Antibody Fv substitutions against an actinomycete peptidase inhibitor of family I36

Target, a family I36 peptidase inhibitor from Actinomycetes: MTSRILRVAATAGAAVALTAAGGLTATPASAASCYASGGNLYCGNDYNAGVYKFARFSNPSTGNPEGPIDRLHSTHSYFKCWKNGVRHGGGNTVWYYTYGDVSGAWGYVPASQVHTPTGSDPFPGVNIC

Starting Fv: VH: EVQLQQSGAEIVRSGASVKLSCAASGFPSDNFKYHWVKQRPEQGLEWIGWIIPEFRRIAYAPKFQGKATMTADTSSNTAYLQLSRLTSEDTAVYFCNGIIYNPNGVMYDYWGQGTTLTVSS VL: DVLMTQTPLSLPVSLGDQASISCRSSQSLLLNNGINMLEWYLQKPGQSPKLLIYKASNRYSGVPDRFSGSGSGTDFTLKISRVEAEDLGVYYCFQRLHKPETFGGGTKLEIK

The site comprised target strand residues, including Y35, Y42, Y78, Y99 and W106, and loop residues around H73 and D101. The heavy chain met the aromatic strands and D101, while the light chain covered Y47, P68 to H73, V102 and S103. Numbering is sequential along each chain. All structures and changes in binding described here were predicted, not measured. Each trial was built on and compared with the reference, the best design up to that point.

Trial 1. Heavy F55H replaced a CDR-H2 phenylalanine lying against target Y78, Y99 and W106. It was predicted to boost binding and became the reference. Histidine stayed against both tyrosines and hydrogen-bonded to Y99, suggesting that a polar ring suits their hydroxyl-bearing surface.

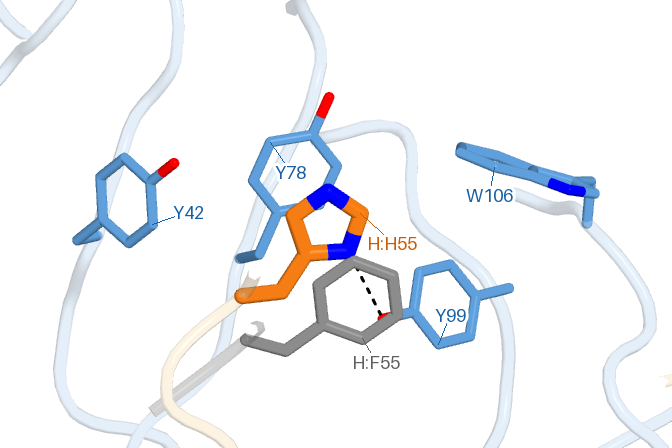
Heavy F55H beside target Y78, Y99 and W106, with the old side chain gray, the new one orange and target residues blue. Each close-up shows one of several predicted models, with close polar atoms joined by dashes; only those that persist from model to model count as bonds in the text.

Trial 2. Heavy R57K exchanged an arginine that touched target S77, hydrogen-bonded to T98 and the Y99 backbone, and formed a salt bridge with D101. Predicted affinity was higher, and the substitution was kept. Lysine preserved the salt bridge and backbone bond and lay along target S74 and S77. Its slimmer tip may fit better, though bonds also changed elsewhere: light K99 gained them, and heavy H55 lost its bond to target Y99.

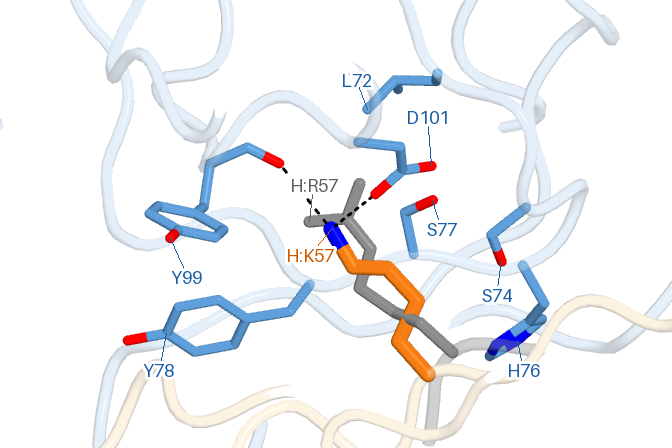
Heavy R57K with target S74, S77, Y99 and D101.

Trial 3. Light M37I altered a CDR-L1 methionine resting on target V102 and S103. Computed binding was essentially unchanged, so methionine stayed. Isoleucine reached only V102, which suggests that the S103 contact mattered little.

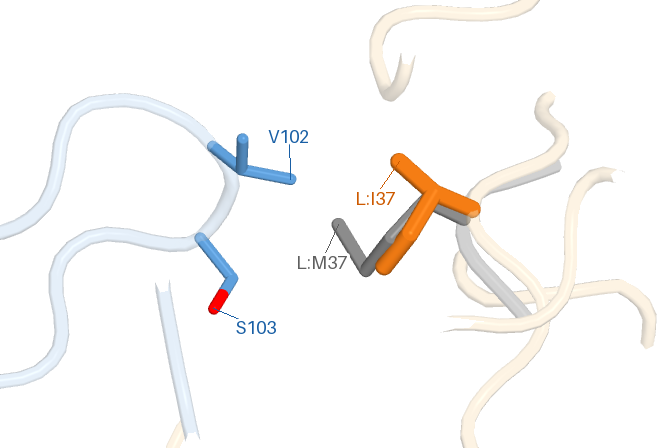
Light M37I next to target V102 and S103.

Trial 4. Heavy K57P removed the lysine linking target D101 and the Y99 backbone. It was predicted to be severely damaging and was dropped. No reliable binding arrangement emerged. Proline can supply neither the charge nor the hydrogen bond, and it may also have distorted CDR-H2.

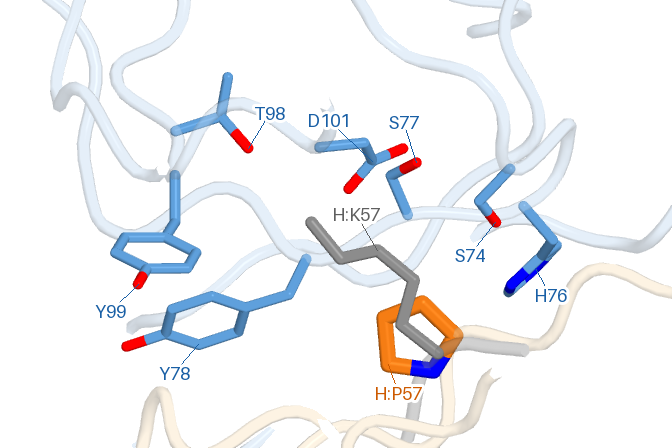
Heavy K57P, laid onto the earlier design's pose, near target S77, Y99 and D101.

Trial 5. Heavy A59P changed an alanine that only grazed target H73 and S74. Computed binding went down sharply, and alanine was retained. Proline made no lasting contact, and light K99 lost its bond to the target H73 backbone. With so little direct contact at stake, backbone strain beside heavy K57 is a plausible cause.

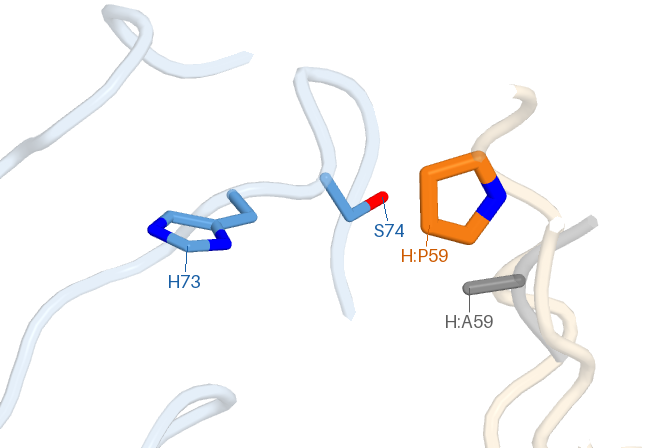
Heavy A59P near target H73 and S74.

Trial 6. Light E101R reversed the charge of a CDR-L3 residue at the fringe of target H73. Predicted affinity was lower, and the reference stood. Arginine bonded to the target D101 backbone, but heavy K57 lost its bond to target Y99, and light K99 its bonds to Y47 and H73. The new charge may have unsettled these lysines.

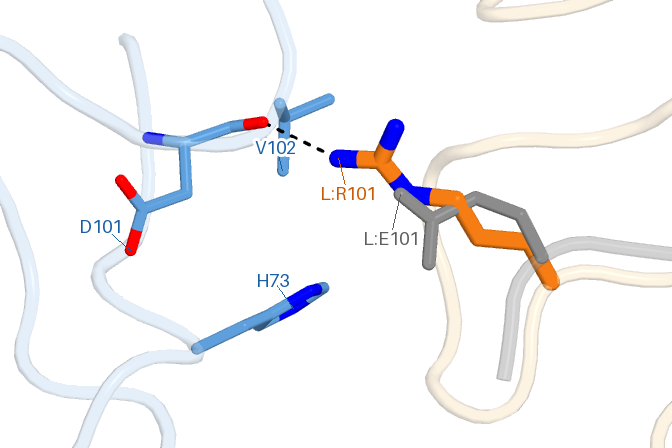
Light E101R with target H73, D101 and V102.

Trial 7. Heavy R56H was combined with light L31R/N33W/E101N. Heavy R56 had bonded to target Y35 and leaned on Y42. Light L31 had covered target I69 and D70, light N33 had touched I69, and light E101 had skimmed H73. The set was predicted to diminish binding greatly and was discarded. Light R31 paired with target D70, and light W33 spread over target K53, F54, E66 and I69. However, heavy H56 lost the Y35 bond and light N101 made no stable contact. The added contacts evidently did not compensate, but no single substitution can be blamed.

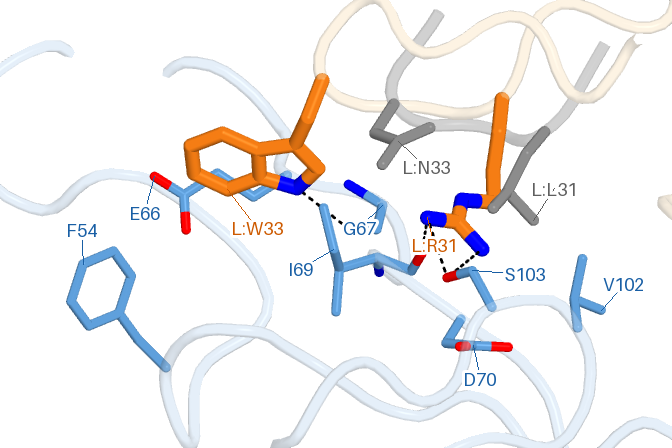
Light L31R/N33W among target F54, E66, I69, D70 and S103.

Trial 8. Heavy R56T shortened the arginine that reached target Y35 and Y42. Computed binding went down, so arginine remained. Threonine scarcely met Y42 and, like histidine before it, missed Y35. A long hydrogen-bond donor seems to be needed to span this gap.

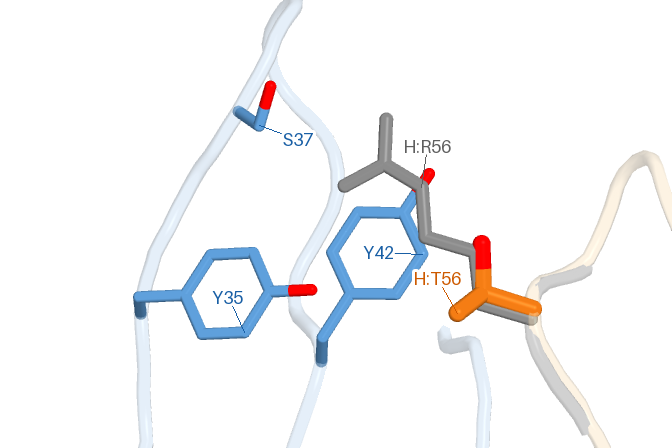
Heavy R56T facing target Y35, S37 and Y42.

Trial 9. Heavy N31F replaced a CDR-H1 asparagine resting on target Y99. It was predicted to be damaging and was not kept. Phenylalanine contacted target Y78, Y99 and W106, but heavy I52 and H55 came off Y99, and heavy R56 off Y42. The large ring probably competed with CDR-H2 for the same surface.

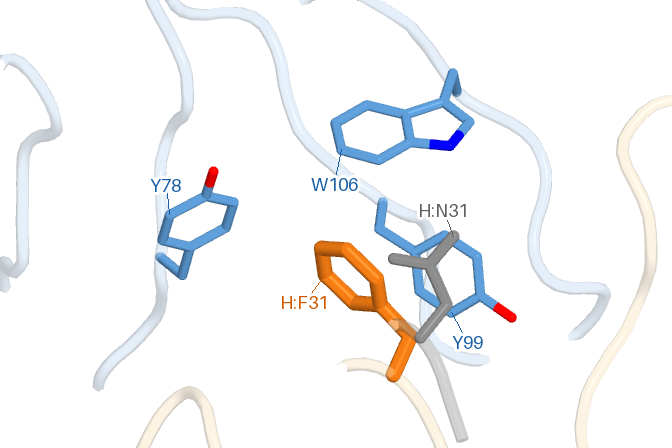
Heavy N31F against target Y78, Y99 and W106.

Trial 10. Heavy N31T/P103R was combined with light N32Y/K99V. Heavy N31 had touched target Y99, while heavy P103 had no persistent contact. Light N32 had met target G67, P68 and R71, and light K99 had lain against and bonded to Y47 and H73. Predicted affinity was higher, making this the new reference. The Fv shifted, with heavy T31 still on target Y99 and heavy H55 back on W106. Light Y32 moved onto target I69, light V99 stayed on Y47 and H73 without hydrogen bonds, and heavy R103 remained unengaged. Better nonpolar packing may have helped, but the individual contributions were not separated.

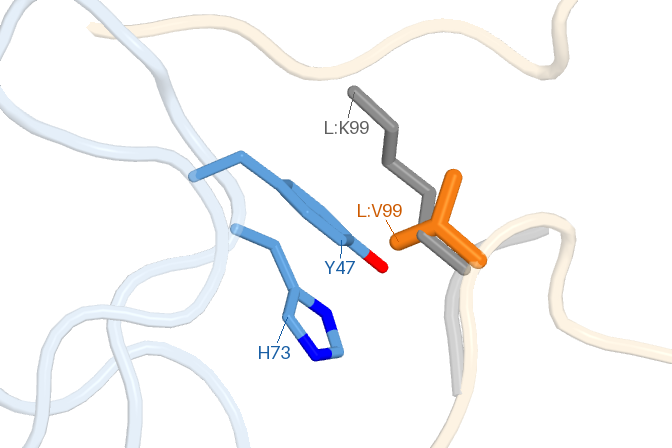
Light K99V beside target Y47 and H73.

Trial 11. Heavy K57I put a branched hydrocarbon in place of the lysine bound to target D101 and Y99. Predicted affinity was much lower, and lysine was retained. Isoleucine touched only target Y78 as the Fv moved, heavy H55 left Y99 and W106, and heavy R56 lost Y35. Together with the proline result, this suggests that a long cation here anchors the whole loop.

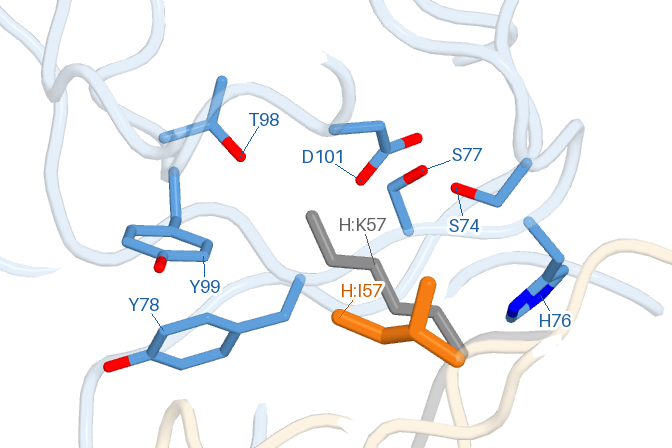
Heavy K57I with target Y78, Y99 and D101.

Trial 12. Heavy W50R replaced the tryptophan lying against target D101. It was predicted to diminish binding substantially and was set aside. Arginine gained a salt bridge to D101 and a bond to target S74, so the contacts alone do not explain the loss. Heavy K33 and K57 already engaged D101, and another cation may have crowded them while removing a supportive ring.

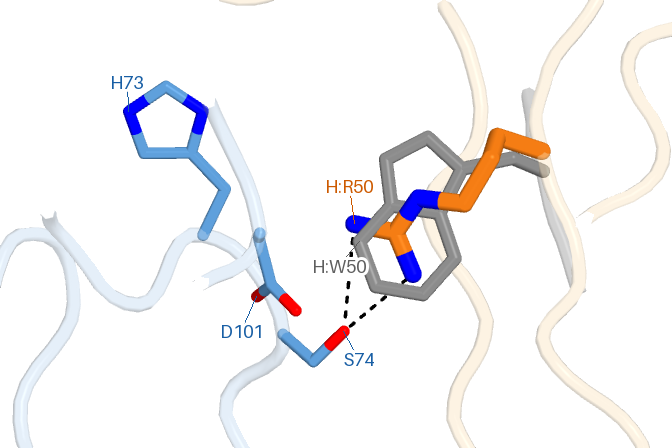
Heavy W50R near target H73, S74 and D101.

Trial 13. Light L97S shrank a CDR-L3 leucine that touched target V102 and bonded through its backbone to H73. It was predicted to be tolerated, without displacing the reference. Serine only brushed those residues, but the Fv resettled with new contacts to target G67 and W106, perhaps offsetting the loss.

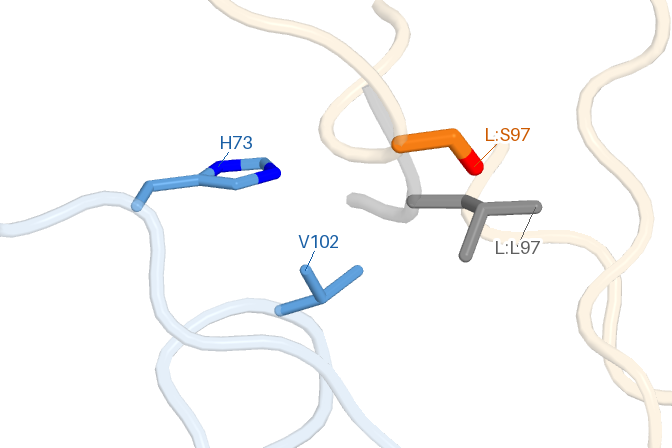
Light L97S beside target H73 and V102.

Trial 14. Light L31I reshaped the leucine covering target I69, D70 and V102. Predicted affinity was about the same, and leucine stayed. Isoleucine kept those partners despite a shift in pose, so either aliphatic shape appeared to fit.

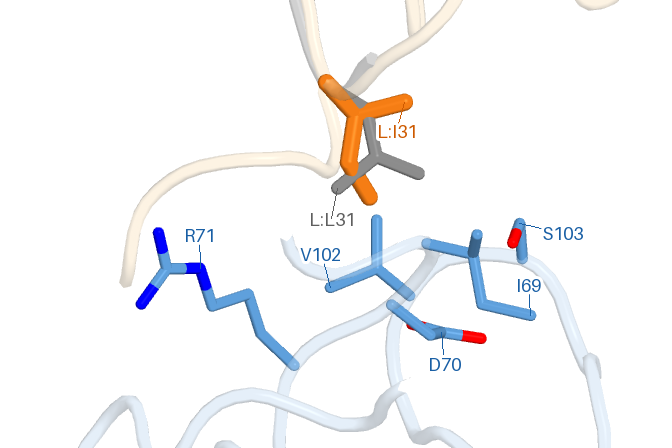
Light L31I with target I69, D70 and V102.

Trial 15. Heavy T31V/I52V/I58G was combined with light L97N. Heavy T31 and I52 had rested on target Y99, and the heavy I58 backbone had bonded to S74. Light L97 had contacted target H73 and V102. Computed binding held level, and the set was not adopted. In a shifted pose, heavy V31 stayed on Y99 while heavy V52 nearly lost it. Heavy G58 and light N97 kept their backbone bonds, which plausibly depend little on the side chain.

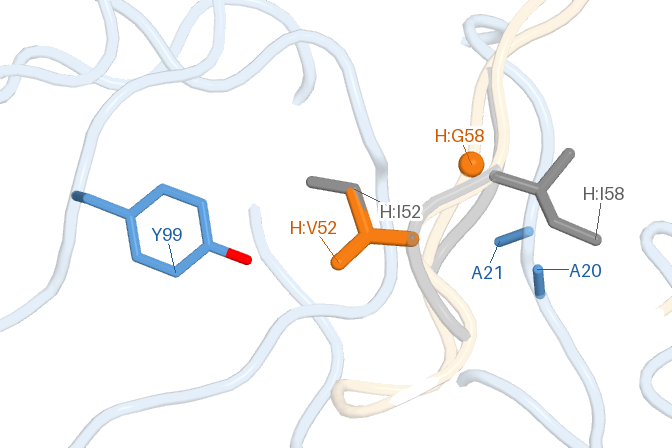
Heavy I52V/I58G with target A20, A21 and Y99, the old binder laid onto the new pose.

Trial 16. Light Y32D put an acid in place of the tyrosine on target I69. It was predicted to be tolerated, and the reference was unchanged. The pose shifted, aspartate touched target P68 and formed a salt bridge with R71, and light N33 took over I69. One set of contacts apparently made up for the other.

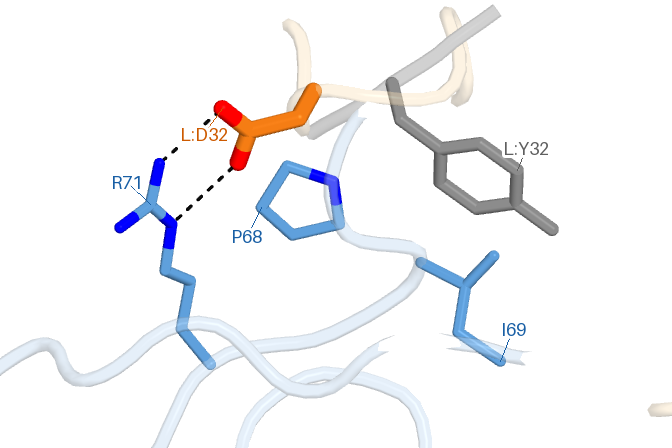
Light Y32D among target P68, I69 and R71.

The best design came from trial 10 and carried heavy N31T/F55H/R57K/P103R and light N32Y/K99V. Its interface was modelled with confidence, and its predicted affinity was far above that of the starting Fv.

Final Fv: VH: EVQLQQSGAEIVRSGASVKLSCAASGFPSDTFKYHWVKQRPEQGLEWIGWIIPEHRKIAYAPKFQGKATMTADTSSNTAYLQLSRLTSEDTAVYFCNGIIYNRNGVMYDYWGQGTTLTVSS VL: DVLMTQTPLSLPVSLGDQASISCRSSQSLLLYNGINMLEWYLQKPGQSPKLLIYKASNRYSGVPDRFSGSGSGTDFTLKISRVEAEDLGVYYCFQRLHVPETFGGGTKLEIK

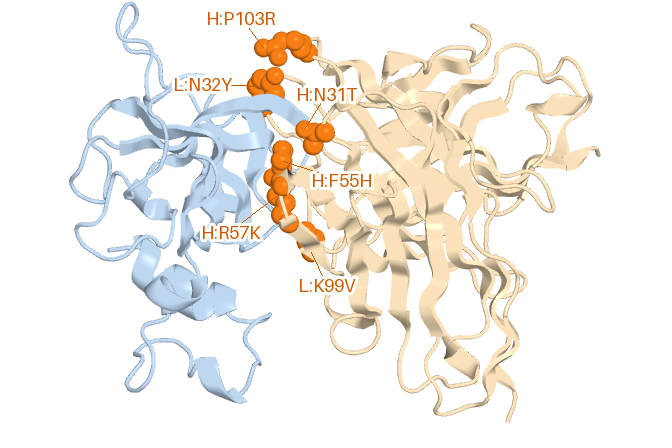
The final complex, with the target pale blue, the binder pale orange and side chains that differ from the start as orange spheres.

Against this target, the predictions favor an interface carried by CDR-H2. Heavy 57 needs a long cation, preferably lysine, for target D101 and the Y99 backbone, with tryptophan alongside at heavy 50. Heavy 56 favors arginine reaching target Y35, heavy 55 a histidine on Y78 and Y99, and heavy 31 a small side chain. The light chain is more permissive: aliphatic residues suit positions 31 and 37, position 32 accepts tyrosine or aspartate, and position 97 accepts serine. The predictions argue against proline at heavy 57 or 59, isoleucine at heavy 57, a shorter residue at heavy 56, a bulky ring at heavy 31, and extra arginines near target D101, even when they add contacts.